The starting design is a 72-residue minibinder of three helices, modelled against a DUF1491 family protein from Alphaproteobacteria.

Target: MGLTTSFWLDALKWRAESAFAALYVIRRGDETAGAVLVKVVKPSGECVLYVPQRDETGERLWVVWKTAADEAEIDAYCERRAEDDPDLWIIAIEDREGRHFLEEPVEEV

Starting design: MSEEELRAEALFMLRANLRQFESLLAQASSPEVREEIEAQIAEIEERIENGDYSEEIVERYREEYRRLYALV

Co-folded model of the target and the binder:
């Protein structure tokens, strides 16, 4: 067992805040092992949702959910996921440059 | 960057500050801390309504958020 989800989120928050982005929790999940969805919002209103996947070795990687989805579609998807998974975290990062601050591999669109 | 663009970015970040305080309020249990967070929320809402914001103001709320976050 690696870092707890809550500790991992605190580290993500610190990285975002240090770069003058703002991170907030939309929905709390399980502090120990809850999965996390990461929504990133730019001033333009452009919005990207990063969803965790596992690679062939079992390590986490992040993929963009549905290319070119708008924020309403992203929010609706997050709500459906939350209905199915009570342990799920949903968080938002608002950043002028649209950075996600994830340190694990991220597949780009 | 134009003054219009700078103000739009400041508004974007101030709205993000507001969401941060709202999220923090949902987690806070101390009545004193809750009152402080509520005061920040009310002040930000008034500033947005009045167009009273800038990068300097945003930075002030970011500092206050860090302080209150440590108390929650």
């Amino acid at each position: 067992m690696g870092l707890t989800t809550s500790f991992w989120l605190d580290a993500l928050k610190w990285r975002a805040e240090s770069a003058f982005a703002a991170l907030y929790v939309i929905r709390r999940g399980d502090e120990t092992a809850g999965a996390v969805l990461v929504k990133v919002v730019k001033p333009s209103g452009e919005c990207v949702l990063y969803v965790p996947q596992r690679d062939e070795t079992g390590e986490r990687l992040w993929v963009v959910w549905k290319t070119a989805a708008d924020e309403a579609e992203i929010d609706a998807y997050c709500e459906r996921r939350a209905e199915d998974d009570p342990d799920l975290w949903i968080i938002a990062i608002e950043d002028r440059e649209g950075r996600h601050f994830l340190e694990e591999p991220v597949e780009e669109v | 960057m134009s003054e219009e663009e700078l103000r739009a970015e400041a508004l974007f970040m101030l709205r993000a500050n507001l969401r941060q305080f709202e999220s923090l309020l949902a987690q806070a249990s101390s009545p004193e801390v809750r009152e402080e967070i509520e005061a920040q929320i009310a002040e930000i809402e008034e500033r947005i309504e009045n167009g009273d914001y800038s990068e300097e103001i945003v930075e002030r709320y970011r500092e206050e958020y860090r302080r209150l976050y440590a108390l929650v």

The binder's helix 1 lies along the target's strands, with F12 against target K42, P43, E94 and D95, and R19 paired with target E94. Helix 3 reaches a target helix, placing R62 by target E17 and Y69 by target D10 and K13.

All structures here are predictions, and each effect on binding is a computational judgment of the modelled interface, not a measurement. Each mutant is built from and compared with the reference, the best design so far. Residues belong to the binder unless marked as the target's.

## Mutant 1

What does Y65→G/Y69→R do in helix 3?

The mutant ranks far lower, and the starting design remains the reference. Y69 hydrogen-bonds to target D10 and rests against target K13, while Y65 grazes target K13, E17 and L23. The mutant has no reliable placement on the target. Arginine may repel the lysine and glycine may loosen the helix, but the two effects cannot be separated.

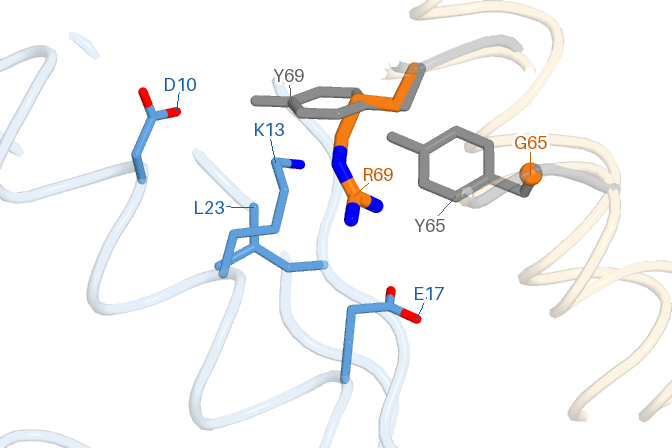
Y65→G/Y69→R overlaid on the earlier pose, with old side chains gray, new ones orange, and target D10, K13, E17 and L23 blue. These views use one predicted model apiece and draw its polar contacts as dashes; only those that persist from model to model count as bonds in the text.

## Mutant 2

How does R19→F fare in helix 1?

Computed binding goes down sharply, so R19 stays. The arginine lies against target Y24 and forms a salt bridge with target E94, whereas the phenylalanine version finds no convincing pose. A ring could in principle pack against tyrosine, but it offers the glutamate no charged partner, which probably matters here.

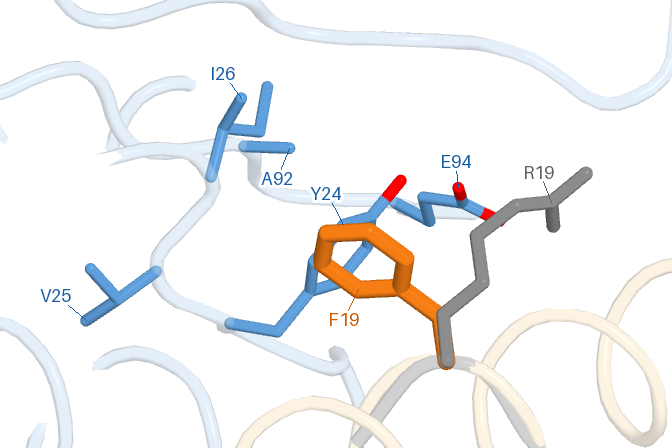
R19→F overlaid on the earlier pose, near target Y24 and E94.

## Mutant 3

What happens with Y69→D?

The mutant ranks higher and becomes the reference. Position 69 gives up its hydrogen bond to target D10 and its packing on target K13, and forms a salt bridge with that lysine instead. Complementing the positive charge seems to be worth more than covering it with a ring.

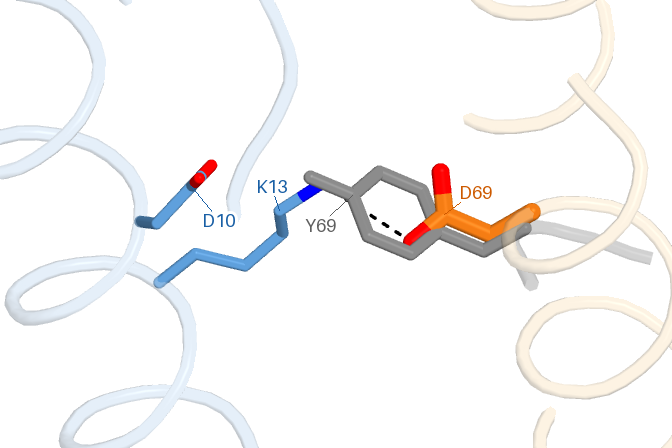
Y69→D beside target D10 and K13.

## Mutant 4

What follows from R19→N/S23→F, one turn apart in helix 1?

The modelled interface deteriorates badly, and neither change is kept. In the reference, R19 engages target Y24 and E94 and S23 hydrogen-bonds to the backbone of target V25; the mutant cannot be placed with confidence. Asparagine is short and neutral, and phenylalanine lacks serine's hydroxyl. Losing R19 may be explanation enough, so this says little about position 23.

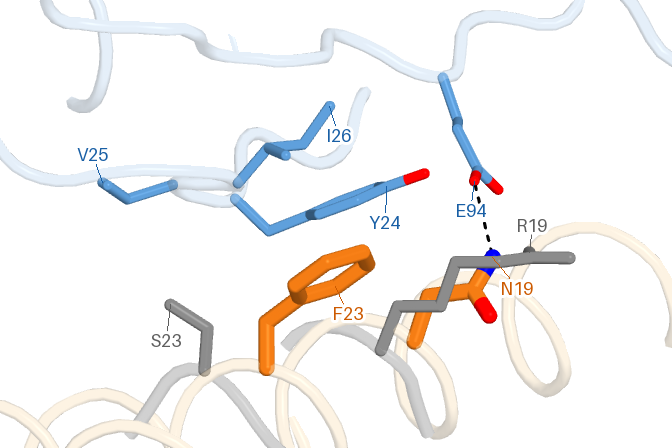
R19→N/S23→F near target Y24, V25 and E94.

## Mutant 5

What is the effect of A16→K, next to target E94?

It is predicted to weaken binding greatly and is dropped. A16 packs directly against target E94, and with lysine no dependable pose emerges. Although the charges are complementary, the likely problem is room: a long side chain where a methyl group fits could hold the helix off the target.

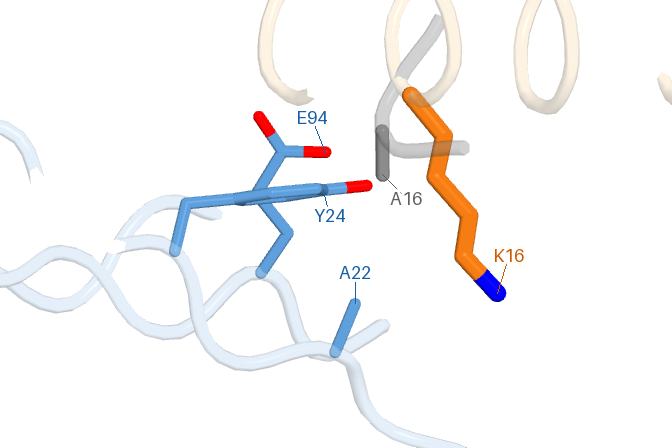
A16→K among target A22, Y24 and E94.

## Mutant 6

How does E9→D/M13→R compare with the reference?

It ranks lower, and the reference stands. E9 packs and forms a salt bridge with target R96, which D9 here only brushes. M13 rests on target A21, while R13 scarcely reaches target F20, and F12 loses its contact with target V41. A new positive charge near target R96 may be unwelcome, though either change could contribute.

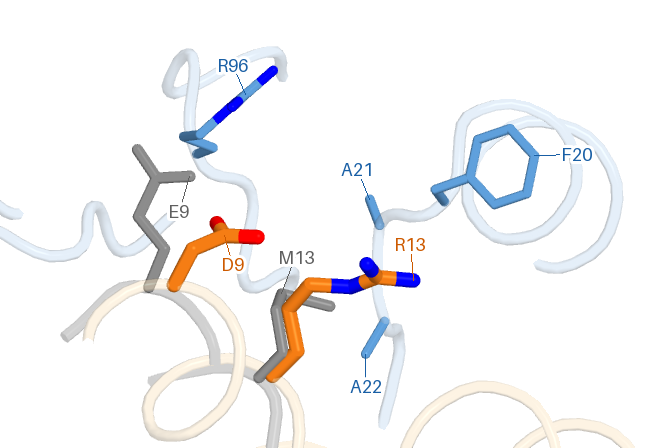
E9→D/M13→R near target F20, A21, A22 and R96.

## Mutant 7

What comes of F21→L/Y61→F, in helices 1 and 3?

Computed binding is essentially unchanged, and the reference is retained. Neither position touches the target consistently, before or after, and both changes are fairly conservative. F12 again loses its contact with target V41, apparently at little cost.

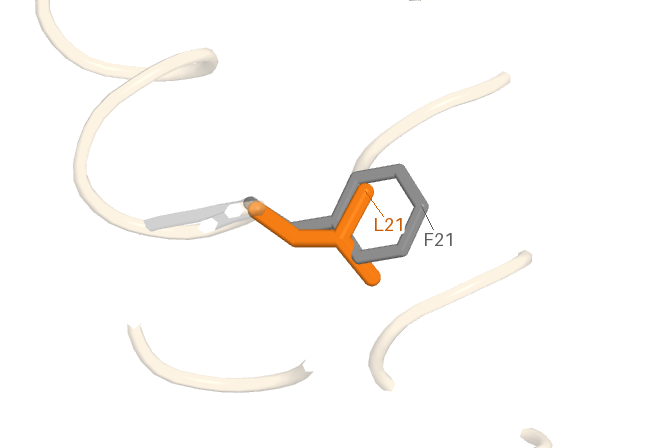
F21→L, with no target residue close enough to draw.

## Mutant 8

What does E9→D/Q27→E do at opposite ends of helix 1?

The modelled interface improves, and both changes enter the reference. This time D9 preserves the packing and salt bridge with target R96. At position 27, glutamine's hydrogen bond and packing with target R28 give way to a salt bridge, while F12 slips off target V41. The added charge pair is a plausible source of the gain, but neither change is tested alone.

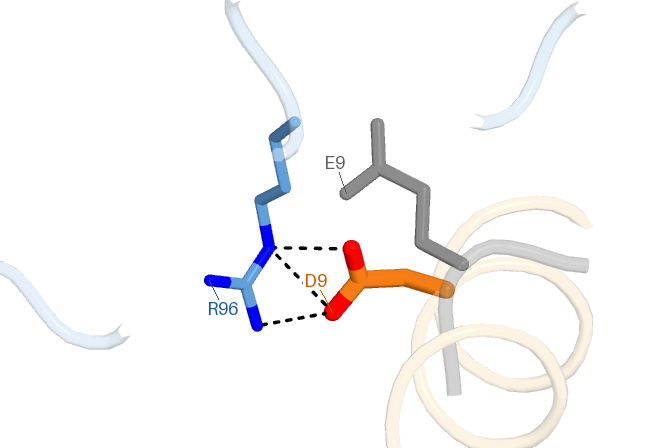
The E9→D change beside target R96.

## Mutant 9

How does the design respond to V58→A in helix 3?

It ranks far lower, so V58 stays. Neither valine nor alanine makes lasting contact with the target, yet R62, one turn away, loses its salt bridge with target E17. The effect appears indirect: valine may support the packing that holds helix 3 in position.

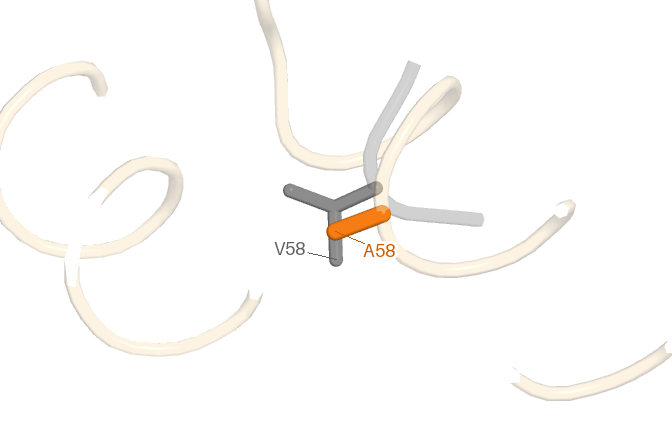
V58→A, with no target residue close enough to draw.

## Mutant 10

What about two aromatic changes, E27→Y/Y65→W?

The ranking holds about level, and neither is carried forward. Y27 replaces the salt bridge to target R28 with packing and a hydrogen bond to its backbone. W65 packs against target K13 and E17, where Y65 only skimmed target K13 and L23. S23 also gains contact with target Y24, and R66 pairs with target E17. These gains may simply offset the lost charge pair.

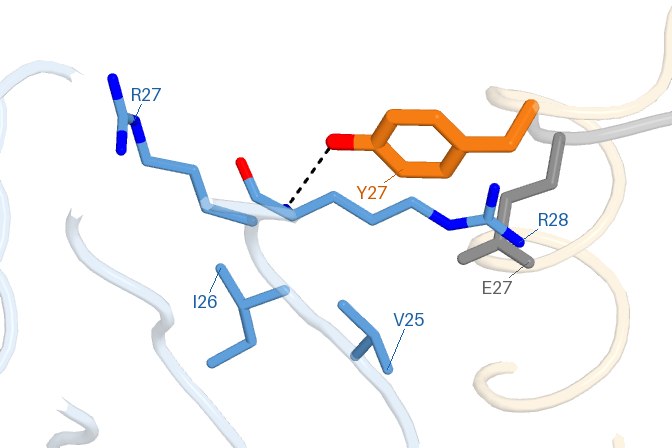
The E27→Y change near target V25, I26, R27 and R28.

## Mutant 11

Where does M13→A/R62→H leave the design?

Computed binding falls steeply, and the pair is discarded. M13, which packs on target R96 in this reference, becomes an alanine with no stable contact. R62 had a salt bridge to target E17, hydrogen bonds to the backbone of target E17 and A21, and packing on target F20. H62 merely packs on target E17 and F20. Y65 gains contact with target E17, but both changed sites lose interactions, and either could be responsible.

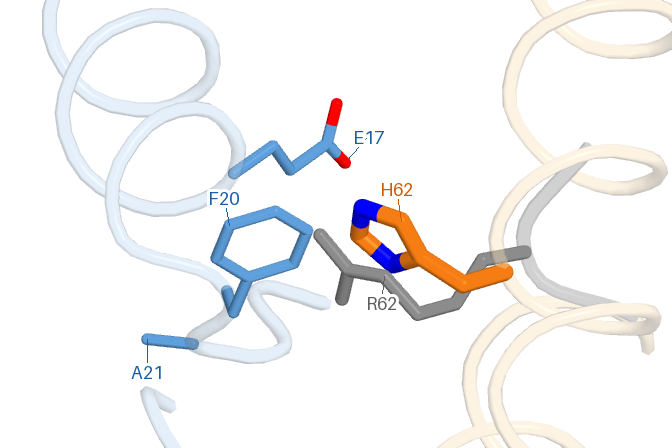
The R62→H change beside target E17, F20 and A21.

## Mutant 12

What happens when D9→E/R19→F is applied?

The mutant ranks far below the reference and is set aside. No trustworthy pose remains to show D9's salt bridge with target R96 replaced, or R19's links to target Y24 and E94. Glutamate at position 9 paired with target R96 in earlier designs, while R19→F alone was very damaging, so position 19 is the likelier cause.

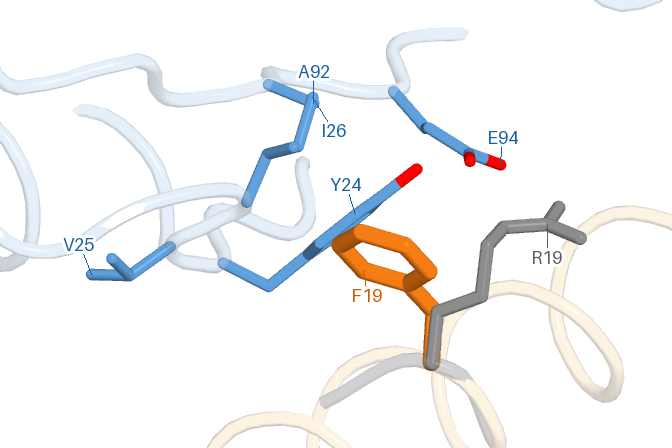
The R19→F change overlaid on the earlier pose, near target Y24 and E94.

## Mutant 13

How does R19→Y/D69→W perform?

The pair is predicted to weaken binding severely, leaving the reference in place. It removes two salt bridges, R19 to target E94 and D69 to target K13, and the model finds no settled arrangement. Tyrosine can hydrogen-bond but carries no positive charge. Since every mutant lacking R19 fares this way, tryptophan's own effect is unknown.

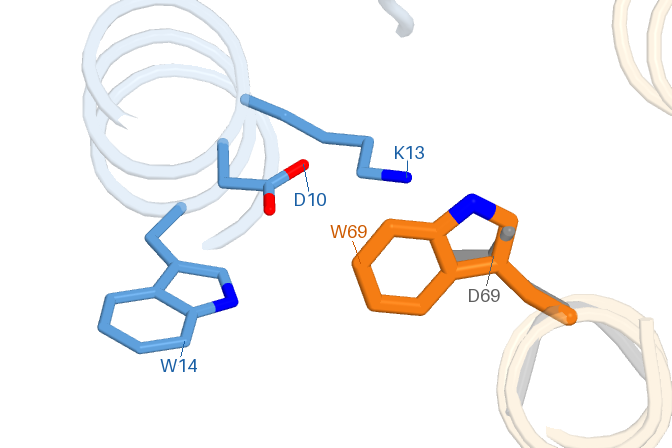
The D69→W change overlaid on the earlier pose, near target D10, K13 and W14.

## Mutant 14

What is the result of M1→Q/M13→A?

The modelled interface deteriorates markedly, and both methionines stay. M1, at the start of the chain, has no regular target contact, and Q1 just grazes target R96. A13 loses M13's packing on that arginine. R62 also shifts, trading its salt bridge and backbone hydrogen bonds at target E17 and A21 for a bond to the backbone of target F20. Shortening residue 13 is the more plausible cause, though it is not isolated.

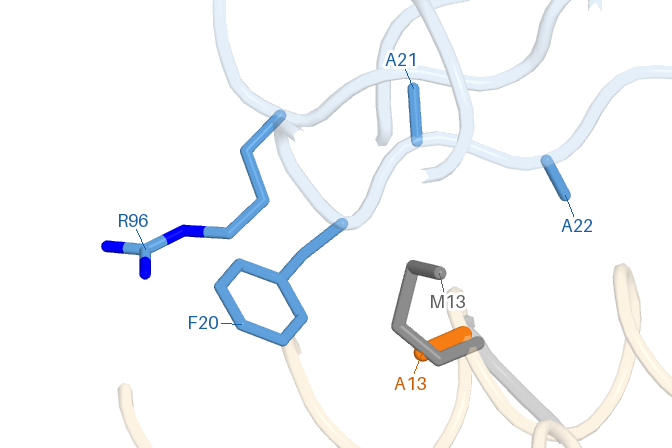
The M13→A change near target F20, A21, A22 and R96.

## Mutant 15

What does the charge reversal R62→E do?

Computed binding drops a long way, and the change is rejected. E62 keeps none of arginine's contacts with target E17, F20 and A21, and Q20 loses its hydrogen bond to target E17 too. Placing one glutamate near another probably causes repulsion and leaves this patch uncovered.

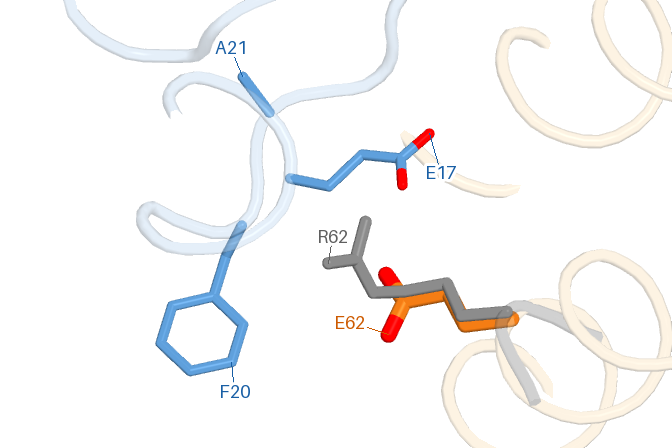
R62→E near target E17, F20 and A21.

## Mutant 16

How does M13→P play out within helix 1?

It ranks much lower, so M13 is kept. Proline still packs on target R96, but the surroundings rearrange. F12 now touches that arginine, D9 swaps packing on it for a backbone hydrogen bond, and R62 loses its bonds to target E17 while gaining one to the backbone of target F20. Proline lacks the amide hydrogen a helix needs, so it may distort the binder.

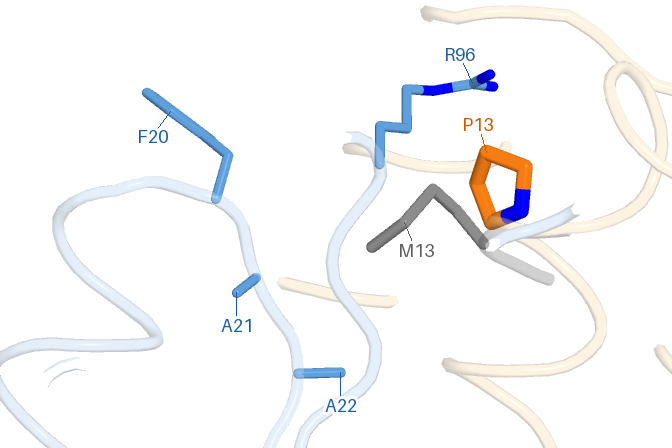
M13→P near target F20, A21, A22 and R96.

## Mutant 17

What follows from I44→A/R62→W, in helices 2 and 3?

The pair is predicted to strengthen binding and becomes the reference. Position 44 has no persistent target contact in either form. W62 gives up arginine's salt bridge and hydrogen bonds but packs across target E17, F20, A21 and A22. Q20 loses its hydrogen bonds to target E17 and L23, while Y65 gains one to target E17, F12 regains target V41, and S23 meets target Y24. A broad ring seems well suited to this largely nonpolar patch.

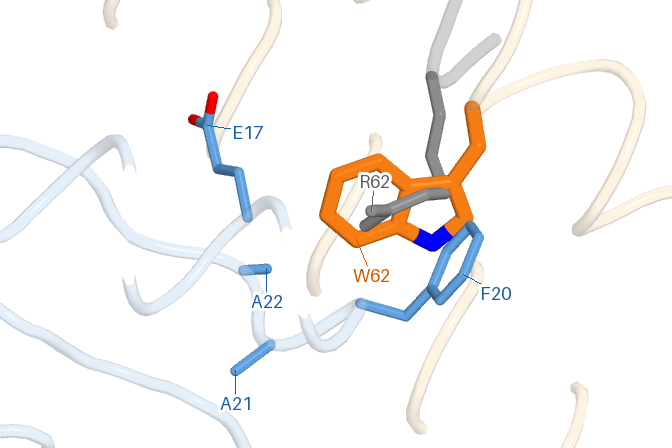
The R62→W change against target E17, F20, A21 and A22.

## Mutant 18

What happens with W62→R, while A44 stays in place?

Computed binding goes down, so W62 remains. Arginine recovers its salt bridge and backbone hydrogen bonds, and Q20 its own hydrogen bonds, but position 62 no longer covers target A22. Y65 loses target E17 and S23 loses target Y24. This single change shows that the model prefers tryptophan here, probably for its wider packing; it does not establish any benefit from A44.

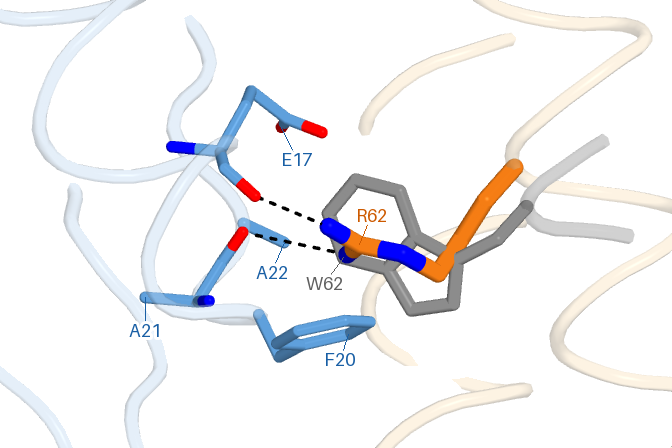
W62→R beside target E17, F20, A21 and A22.

## The design overall

The best design is mutant 17, carrying E9→D/Q27→E/I44→A/R62→W/Y69→D. It ranks far higher than the start, and its interface is predicted with confidence.

Final design: MSEEELRADALFMLRANLRQFESLLAEASSPEVREEIEAQIAEAEERIENGDYSEEIVERYWEEYRRLDALV

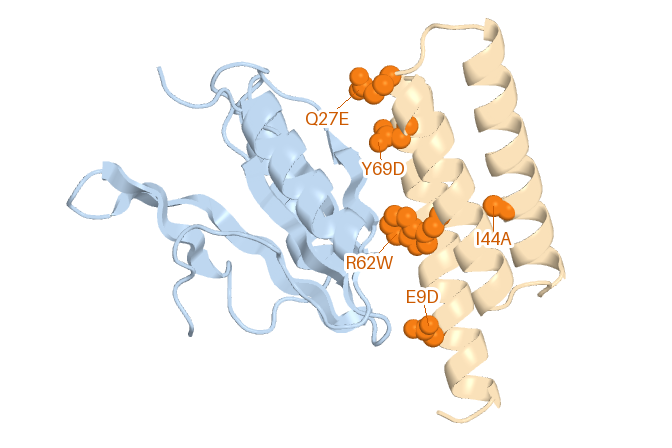
The final complex, with the target pale blue, the binder pale orange, and side chains that differ from the start as orange spheres.

## What this target wants

Along helix 1, the predictions favor arginine at 19, against target Y24 and E94, a small residue at 16, and methionine at 13. F12 packs across target V41, K42, P43, E94 and D95, and S23 bonds to the backbone of target V25, though neither is tested alone. Acids at 9 and 27 complement target R96 and R28, with some apparent latitude at both.

In helix 3, they favor tryptophan at 62 over target E17, F20, A21 and A22, and aspartate at 69 facing target K13, with Y65 and R66 adding contacts around target E17. Valine at 58 seems to provide support from outside the interface.

The predictions disfavor replacing R19 with a neutral residue, putting a long side chain at 16, an acid at 62 or proline at 13, and trimming V58 or, probably, M13 to alanine.